# Substitutions in a minibinder against a Chlorobiales peroxiredoxin

The target was a thioredoxin-dependent peroxiredoxin from Chlorobiales, or possibly one domain of it.

Target sequence: MIEEGKIAPDFTLPDSTGKMVSLSEFKGRKVLLIFYPGDDTPVCTAQLCDYRNNVAAFTSRGITVIGISGDSPESHKQFAEKHKLPFLLLSDQERTVAKAYDALGFLGMAQRAYVLIDEQGLVLLSYSDFLPVTYQPMKDLLARIDAS

Starting design, a helical minibinder of 84 residues: RPLEEAERLSPRNARLMAEYFLEYPDIDPETLRRLAEGQRERFRAMPPEEVRRFVREFMRRVGPYASRRTRRNMRRFFRLARER

This is the structural model for those sequences.
């Protein structure tokens, strides 16, 4: 995982509509990047639905949540519509952003990882799960965020 | 923490882990080696005894949900990943 206290690598990735979105557009706001293995898997669905059900905890802390996976923009669109996910989902199909964040994991899949970036682009939290079937429940994630 | 994650695998999650290996039943040796090399770096961050215990617990929890072929691939992967 990338090191806490460093400047987060910038990137530009397409959202679910194909619109290009850069990390630098979020300067002035806290951003939580969630790297996850893939759309429509049971564990990723459980994780993002848990966070959806608790989205007010992110907004009350001034945190914008961005999901990143290797799935296409169309896959993200369908995944977000199916599960009513309020999060921006960005397509890292070449996995270049996952590599830049040192978030490649088990069996070459995108590692489930959590990167909190402050208003100036500094990494406050950098954490990952070892197995792709493990995720941080909302309570544990908030505890990590609040301790950072 | 890796050992704790293996110890806490539910039957549902153990089945999902076995399914991840199903995507590689006929994986070619070079691709398998490359994936194992990626995992080797993650194991180097752990004490060797903890790596051994993690692999043992993972195989105990996940193996029952895997075919004979899939278990063979799992063993090959971990053997290569534990080298050095």
């Amino acid at each position: 995982m990338i090191e806490e206290g460093k400047i987060a690598p910038d990137f530009t990735l397409p959202d679910s509509t194909g619109k290009m979105v850069s990390l630098s557009e979020f300067k002035g706001r806290k951003v939580l990047l969630i790297f996850y293995p893939g759309d429509d898997t049971p564990v990723c669905t459980a994780q993002l639905c848990d966070y959806r059900n608790n989205v007010a905890a992110f907004t009350s802390r001034g945190i914008t949540v961005i999901g990143i996976s290797g799935d296409s923009p169309e896959s993200h669109k369908q995944f977000a519509e199916k599960h009513k996910l309020p999060f921006l989902l960005l397509s890292d199909q070449e996995r270049t952003v996952a590599k830049a964040y040192d978030a490649l994991g088990f069996l070459g899949m995108a590692q489930r990882a959590y990167v909190l970036i402050d208003e100036q682009g500094l990494v406050l939290l950098s954490y990952s799960d070892f197995l792709p079937v493990t995720y941080q429940p909302m309570k544990d994630l908030l505890a990590r965020i609040d301790a950072s | 923490r890796p050992l704790e994650e293996a110890e806490r695998l539910s039957p549902r999650n153990a089945r999902l882990m076995a399914e991840y290996f199903l995507e590689y039943p006929d994986i070619d040796p070079e691709t398998l080696r490359r994936l194992a090399e990626g995992q080797r770096e993650r194991f180097r961050a752990m004490p060797p005894e903890e790596v051994r215990r993690f692999v043992r617990e993972f195989m105990r929890r996940v193996g029952p949900y895997a075919s004979r072929r899939t278990r063979r691939n799992m063993r090959r992967f971990f053997r290569l990943a534990r080298e050095r």

The site was largely hydrophobic and centred on two stretches of the target, one bearing Phe106, Leu107 and Met109, the other a loop from Asp129 through Phe130, Leu131, Pro132 and Val133 to Thr134. All structures, and all gains or losses in binding, were computed rather than measured. In each round a script made substitutions in the incumbent, the best design up to that point.

## Round 1

Carrying p.Leu35Thr/p.Phe77Trp, the binder was predicted to bind less well than the starting design, which remained the incumbent. In helix 3, binder Leu35 had rested against target Leu107, whereas the smaller, more polar threonine met target Leu104 and Gly108. In helix 5, binder Trp77 kept the contacts with target Phe106 and Leu107. The pose shifted, and binder Glu5 lost its packing and backbone hydrogen bond with target Phe130, which may have accounted for the decline.

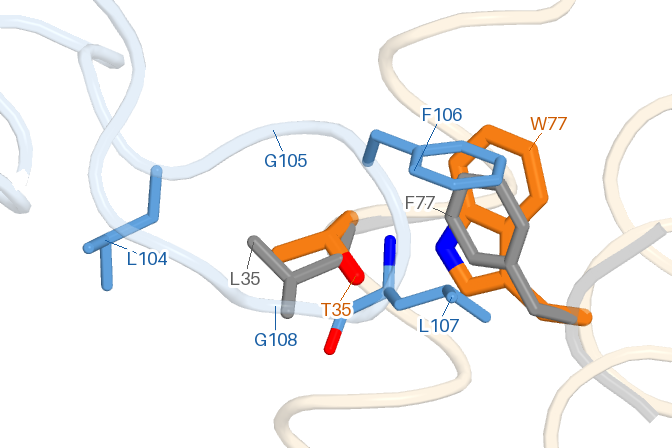
The substitutions p.Leu35Thr/p.Phe77Trp beside target Leu104 to Gly108, with the old binder laid onto the new pose, old side chains in gray, new ones in orange and target residues in blue. Only one of the repeated predictions is pictured each time, with dashes for its possible hydrogen bonds; the text goes by what most predictions agree on, which may be fewer bonds.

## Round 2

The change was p.Gln39Val/p.Arg42His, and the predicted hold on the target was far looser. Both positions lay in helix 3, where binder Gln39 had touched target Phe106, and binder Arg42 had met target Gly105 and Phe130, hydrogen bonding to the latter's backbone. No reliable complex emerged, so the loss could not be traced to either substitution. The pair was discarded.

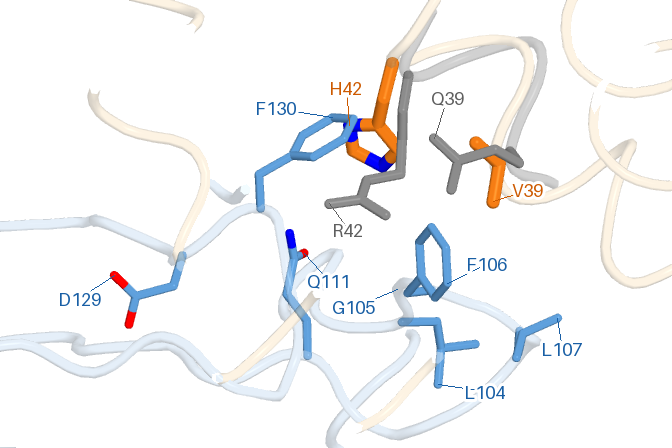
The p.Gln39Val/p.Arg42His variant laid onto the earlier pose, near target Gly105, Phe106 and Phe130.

## Round 3

With p.Arg1Tyr/p.Asn13Leu/p.Phe54Leu in place, predicted binding fell steeply, and the incumbent stood. Binder Arg1 had lain against target Tyr127, binder Asn13 against target Val133, and binder Phe54, in helix 4, against target Phe130 and Leu131. The variant could not be placed with confidence. Losing an aromatic ring beside the hydrophobic loop was one plausible cause, though it was not isolated.

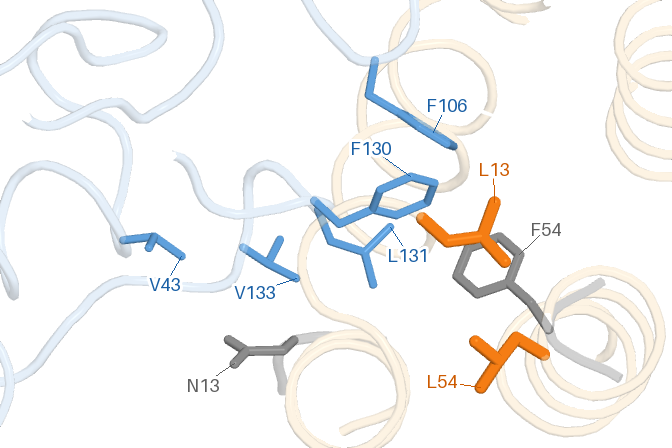
The substitutions p.Asn13Leu/p.Phe54Leu laid onto the earlier pose, near target Phe130, Leu131 and Val133.

## Round 4

Applying p.Leu16Glu/p.Glu23Arg/p.Gln39Val yielded a much looser predicted binder, which was set aside. Binder Leu16, in helix 2, had contacted target Pro42 and binder Gln39 target Phe106, while binder Glu23 had no steady partner on the target. A new carboxylate at position 16 may have suited the nonpolar surface poorly, but there was no dependable pose to confirm it.

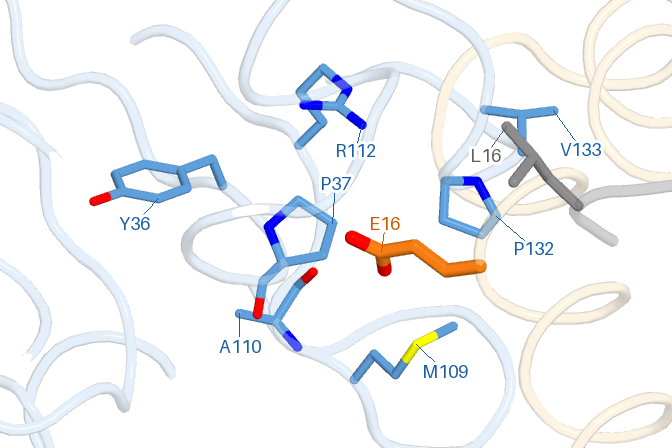
The substitution p.Leu16Glu laid onto the earlier pose, with target Met109, Pro132 and Val133.

## Round 5

The variant p.Tyr24Thr/p.Pro25Leu/p.Phe77Trp was logged as a tighter predicted binder and became the incumbent. In helix 2, binder Tyr24 had packed against target Leu107, which the new Thr24 and Leu25 only grazed. Binder Trp77 presented a larger ring to target Phe106 and Leu107. Elsewhere, binder Phe54 gained contact with target Phe106, and binder Leu16 lost target Pro42.

Replacing proline may have steadied the helix, or tryptophan may have filled the interface better. No single substitution could be credited, and the same tryptophan had accompanied a decline in round 1.

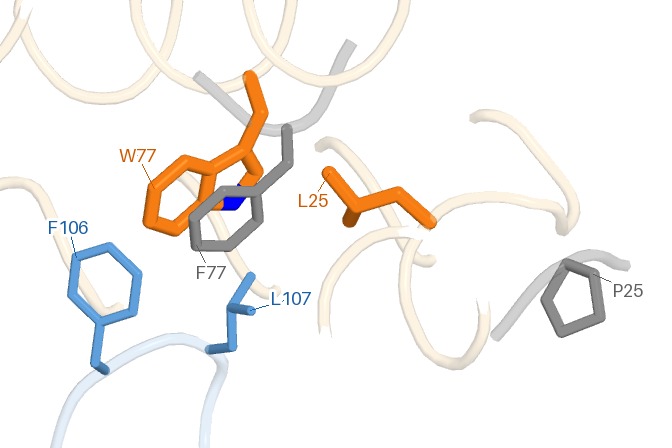
The substitutions p.Pro25Leu/p.Phe77Trp beside target Phe106 and Leu107.

## Round 6

Carrying p.Phe21Glu/p.Leu35Met/p.Phe58Pro, the binder was severely impaired in predicted binding and was dropped. Binder Phe21 had covered target Phe106 and Leu107, binder Phe58 had met target Phe106 and Leu131, and binder Leu35 had only brushed the site. No convincing pose remained. A charge in the hydrophobic patch and a proline within helix 4 were both plausible causes.

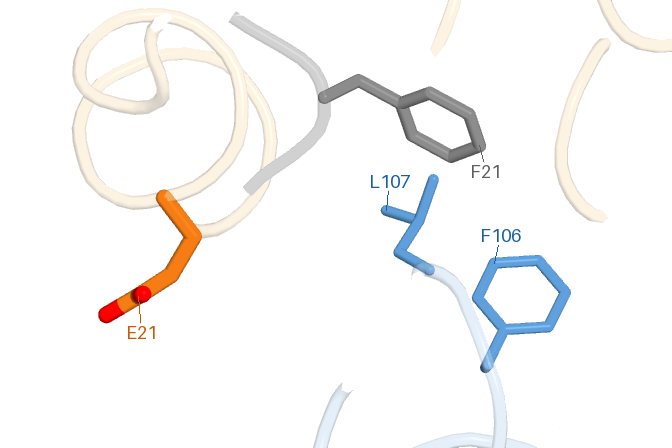
The substitution p.Phe21Glu laid onto the earlier pose, beside target Phe106 and Leu107.

## Round 7

The change was p.Pro2Lys, and the modelled hold became far looser, so proline stayed. At the start of helix 1, binder Pro2 had leaned on target Phe130. Its rigid ring may have both organized the helix start and offered a compact nonpolar face, which a flexible, charged lysine would do poorly. The variant's placement was uncertain.

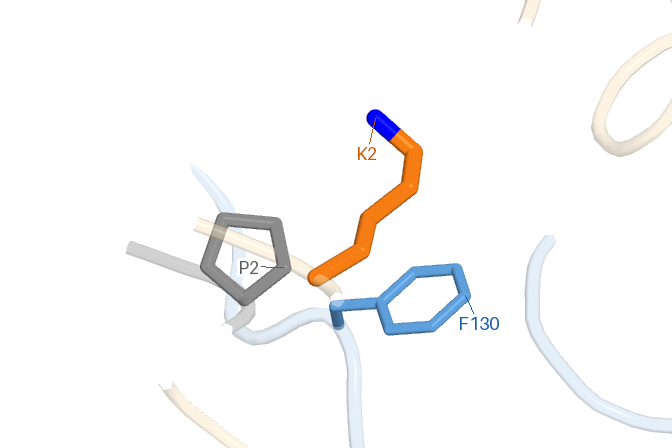
The substitution p.Pro2Lys beside target Phe130.

## Round 8

With p.Phe21Lys in place, computed binding fell sharply, and the variant was rejected. Binder Phe21 had reached from helix 2 to target Phe106 and Leu107, and lysine left no trustworthy pose. This lone substitution suggested that the position needed a hydrophobic side chain, consistent with the loss when the opposite charge was among the changes in round 6.

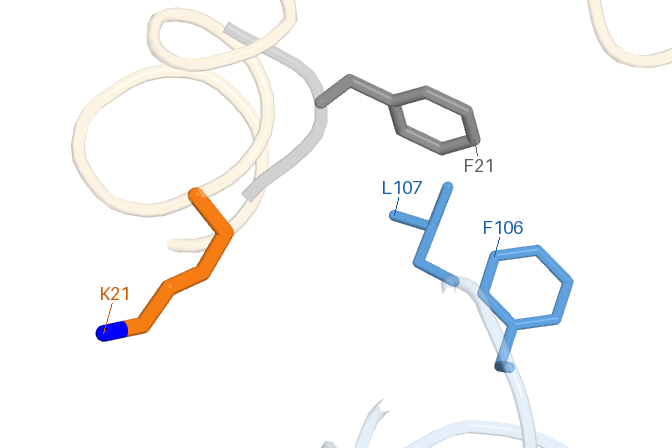
The p.Phe21Lys variant laid onto the earlier pose, beside target Phe106 and Leu107.

## Round 9

Applied to the incumbent, p.Gln39Val/p.Trp77Tyr yielded a tighter predicted binder, and both substitutions were carried forward. Binder Val39 kept glutamine's contact with target Phe106 and also reached target Phe130. Binder Tyr77 preserved the packing against target Phe106 and Leu107 and added a hydrogen bond to the Leu107 backbone. Binder Arg42, Met46 and Phe54 lost contact with target Gly105, Phe130 and Phe106, respectively.

A nonpolar valine between aromatic rings and a tyrosine able to satisfy a backbone group both made chemical sense, but their effects were not separated. Val39 had also been present in rounds 2 and 4, so the accompanying residues evidently mattered.

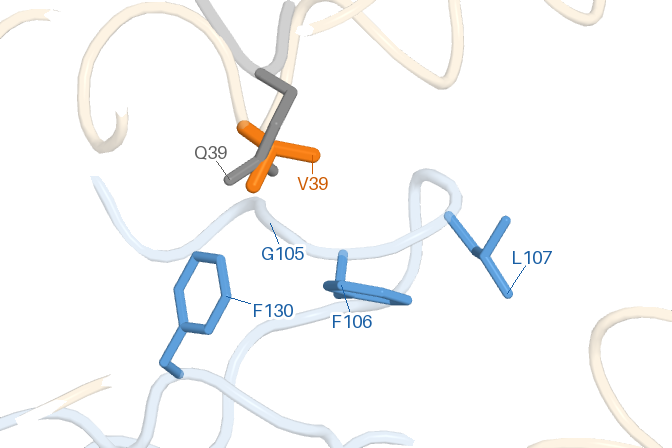
The substitution p.Gln39Val among target Gly105, Phe106, Leu107 and Phe130.

## Round 10

The variant p.Leu22Glu was logged as far looser in the prediction and was not kept. Binder Leu22, in helix 2, had made no steady contact with the target, yet glutamate left the pose unresolved. Contacts did not explain this, though the leucine may have supported the binder's own fold.

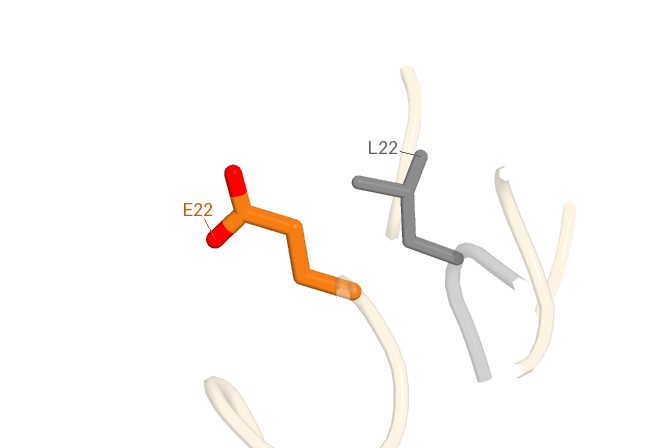
The substitution p.Leu22Glu, with no target residue near enough to be drawn.

## Round 11

Carrying p.Pro2Tyr/p.Leu16Glu, the binder was expected to bind far more weakly, and the incumbent was retained. Binder Tyr2 still met target Phe130, but where binder Leu16 had packed against target Val133, glutamate only skimmed target Pro42, Val43 and Val133. Binder Asn13 lost its hydrogen bond to the target Val133 backbone, and binder Glu5 its packing against target Asp129 and Thr134. Either substitution might have disturbed the fit along this loop.

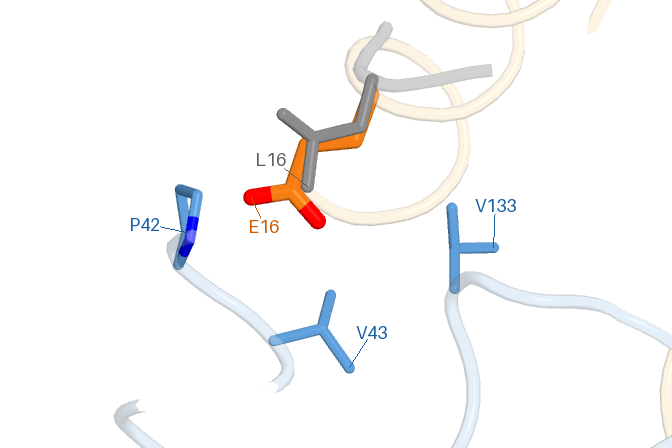
The substitution p.Leu16Glu beside target Pro42, Val43 and Val133.

## Round 12

The change was p.Arg42His, and the predicted hold tightened, making this the incumbent. Binder His42 kept arginine's packing against target Phe130 and added a hydrogen bond to target Gln111. The backbone of binder Leu35 formed hydrogen bonds with the backbones of target Leu107 and Gly108, and binder Thr24 settled against target Leu107, although binder Phe58 lost target Phe106.

The compact imidazole may have let helix 3 seat more closely. The same histidine and Val39 had fared very poorly together in round 2, before binder positions 24, 25 and 77 had changed.

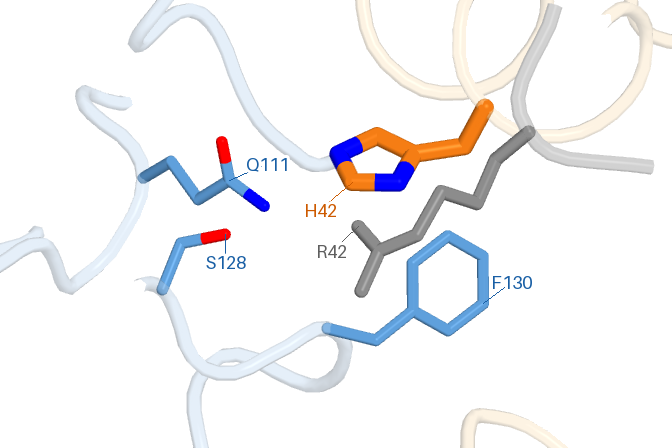
The substitution p.Arg42His beside target Gln111, Ser128 and Phe130.

## Round 13

With p.Glu5Met/p.Tyr77Asn in place, predicted binding dropped steeply, and neither was kept. In helix 1, binder Glu5 had hydrogen bonded to target Thr134 and the backbones of target Phe130 and Leu131, a role for which methionine is ill equipped. Asparagine removed the binder's ring beside target Phe106 and Leu107. Either loss could have explained the lack of a credible pose.

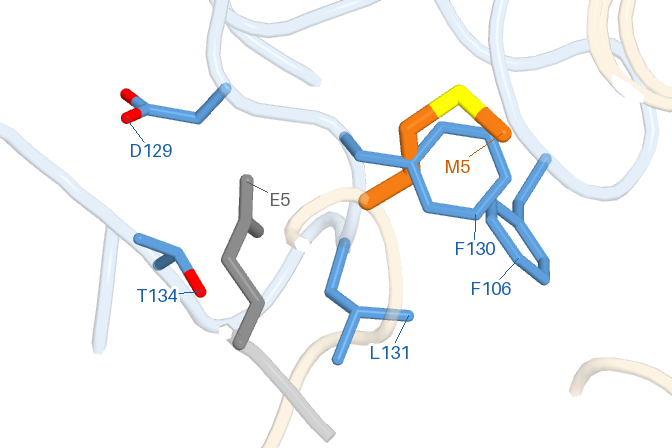
The substitution p.Glu5Met laid onto the earlier pose, near target Asp129, Phe130, Leu131 and Thr134.

## Round 14

Applying p.Glu5Gln/p.Asn13Glu/p.Leu35Glu yielded a far looser computed binder with no reliable pose, and it was discarded. Glutamine removed a like charge near target Asp129, but also the carboxylate that had engaged the loop backbone. Binder Asn13 had hydrogen bonded to the target Val133 backbone, and binder Leu35 had lain against target Leu107. New charges beside those nonpolar residues may have outweighed any relief from repulsion.

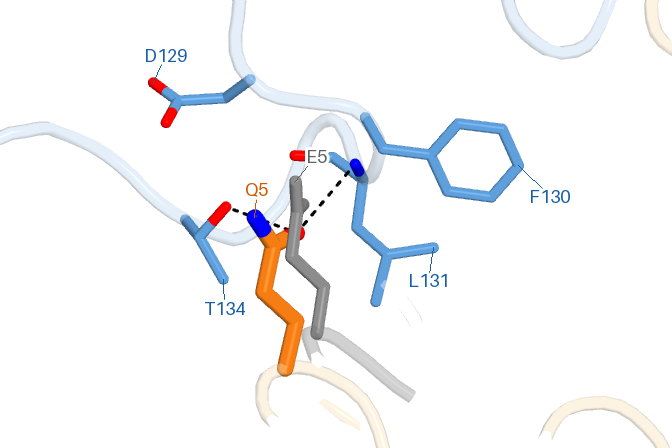
The substitution p.Glu5Gln beside target Asp129, Phe130, Leu131 and Thr134.

## Round 15

The variant p.Tyr77Ser was logged as a much looser predicted binder, so tyrosine stayed. Serine made no steady target contact, giving up both the packing against target Phe106 and Leu107 and the backbone hydrogen bond. Contacts along helix 2 also rearranged, with binder Met17 losing target Phe106. A hydroxyl apparently did little here without the ring's reach and surface.

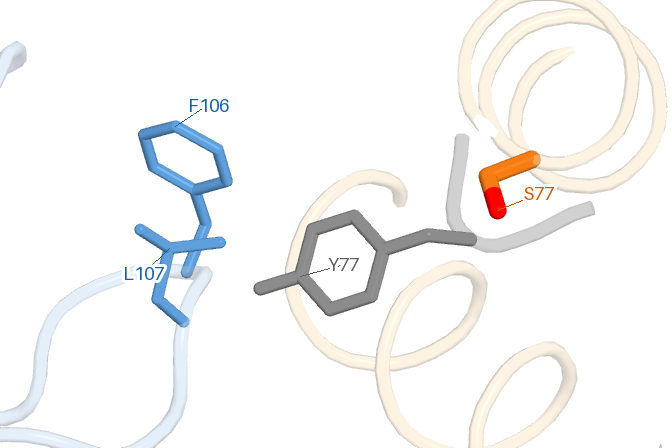
The substitution p.Tyr77Ser beside target Phe106 and Leu107.

## Round 16

Carrying p.Leu35Ser/p.Tyr77Phe, the binder was greatly impaired in modelled binding and was rejected. Binder Ser35 still touched target Leu107 but lacked the backbone hydrogen bonds to target Leu107 and Gly108. Binder Phe77 kept the aromatic packing without tyrosine's hydrogen bond. Binder His42 also lost its bond to target Gln111, and binder Leu16 its contact with target Pro42. The result suggested that these polar links mattered, without showing which substitution cost more.

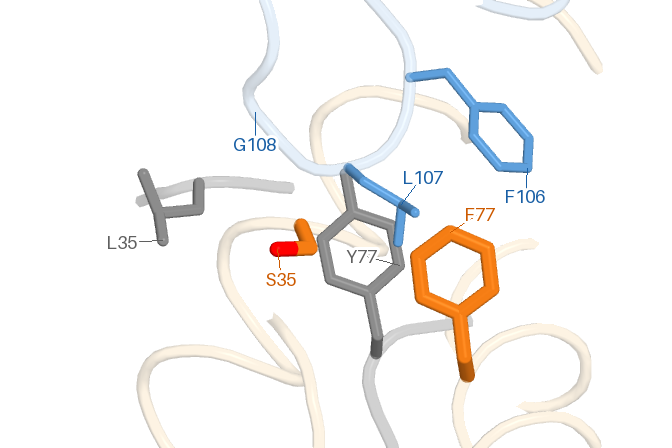
The substitutions p.Leu35Ser/p.Tyr77Phe beside target Phe106, Leu107 and Gly108.

## Round 17

The change was p.His42Ser, and the predicted hold loosened, so histidine was retained. Binder Ser42 still contacted target Phe130 but made no hydrogen bond to target Gln111, probably because it was too short to reach.

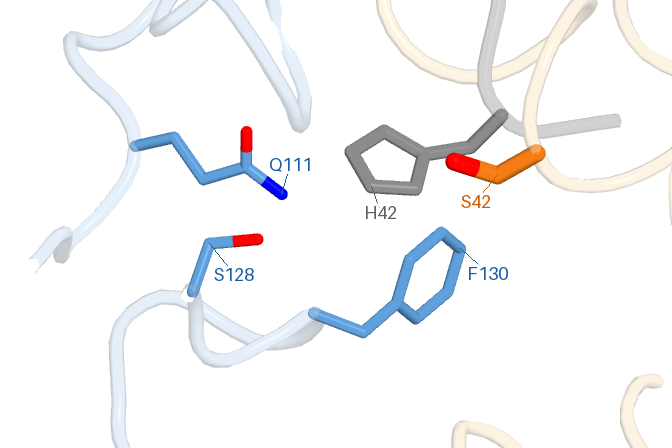
The substitution p.His42Ser beside target Gln111, Ser128 and Phe130.

## Round 18

With p.Tyr77Pro in place, expected binding fell far below the incumbent's, and the variant was dropped. Proline removed the side chain that had engaged target Phe106 and Leu107, and may also have distorted helix 5. No well-defined complex was obtained.

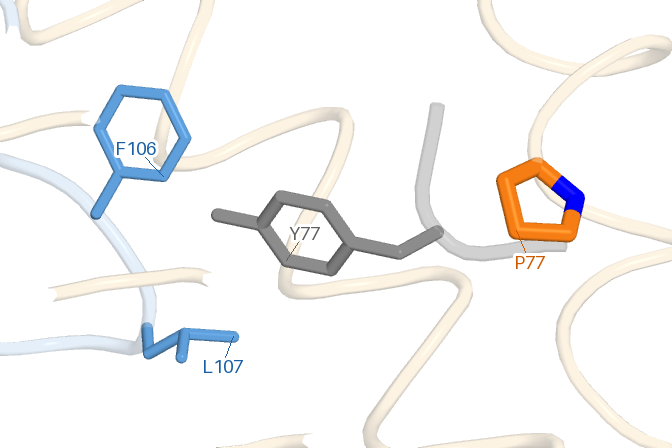
The p.Tyr77Pro variant laid onto the earlier pose, beside target Phe106 and Leu107.

## Round 19

Applying p.Ala6Ser yielded a far looser predicted binder of uncertain pose, which was not kept. Binder Ala6, in helix 1, had only grazed target Leu131, so contacts did not explain the size of the loss. Serine's polarity or lower helix propensity may have contributed.

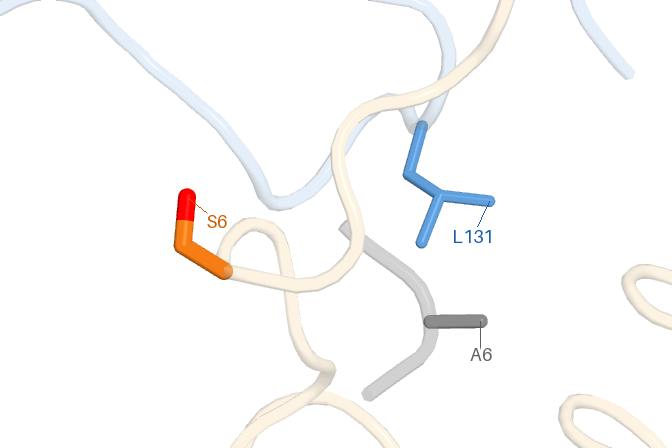
The p.Ala6Ser variant laid onto the earlier pose, beside target Leu131.

## The resulting design

The best design was the incumbent from round 12, which carried p.Tyr24Thr/p.Pro25Leu/p.Gln39Val/p.Arg42His/p.Phe77Tyr. It was predicted to bind far better than the starting design, and its interface was modelled with confidence.

Final sequence: RPLEEAERLSPRNARLMAEYFLETLDIDPETLRRLAEGVREHFRAMPPEEVRRFVREFMRRVGPYASRRTRRNMRRYFRLARER

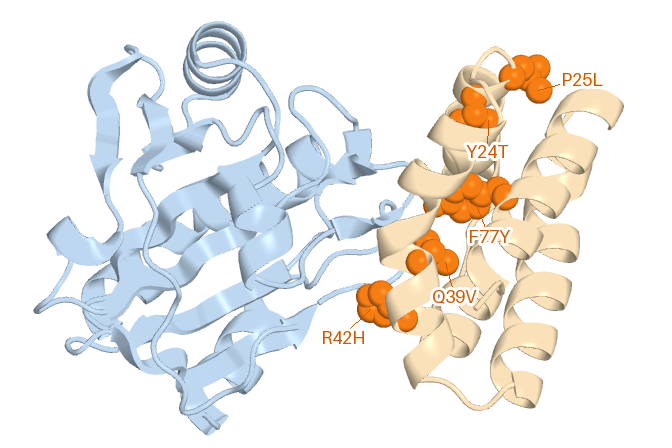
The whole final complex, with the target in pale blue, the binder in pale orange and side chains differing from the start as orange spheres.

## What this target wanted from a binder

The predictions favored hydrophobic cover over both stretches of the site. Binder Met17, Phe21, Leu35, Val39, Tyr77 and Phe78 surrounded target Phe106 and Leu107, while binder Pro2, Leu9, Phe43, Phe54 and Phe58 met target Phe130 and Leu131. Lone substitutions supported keeping proline at binder position 2, a nonpolar side chain at 21 and an aromatic ring at 77.

The favored design also paired that packing with hydrogen bonds, largely to the target's backbone. Binder Tyr77 bonded to target Leu107, the binder Leu35 backbone to target Leu107 and Gly108, and binder Glu5 and Asn13 to the target loop, although positions 5, 13 and 35 were never varied alone. At binder position 42, histidine, which reached target Gln111, was preferred to arginine and serine once the earlier gains were in place.

The predictions disfavored variants with new charges facing the hydrophobic surface, new prolines inside helices, or small side chains at binder position 77. They also favored leaving binder Ala6 and Leu22 intact, even though these had little or no contact with the target.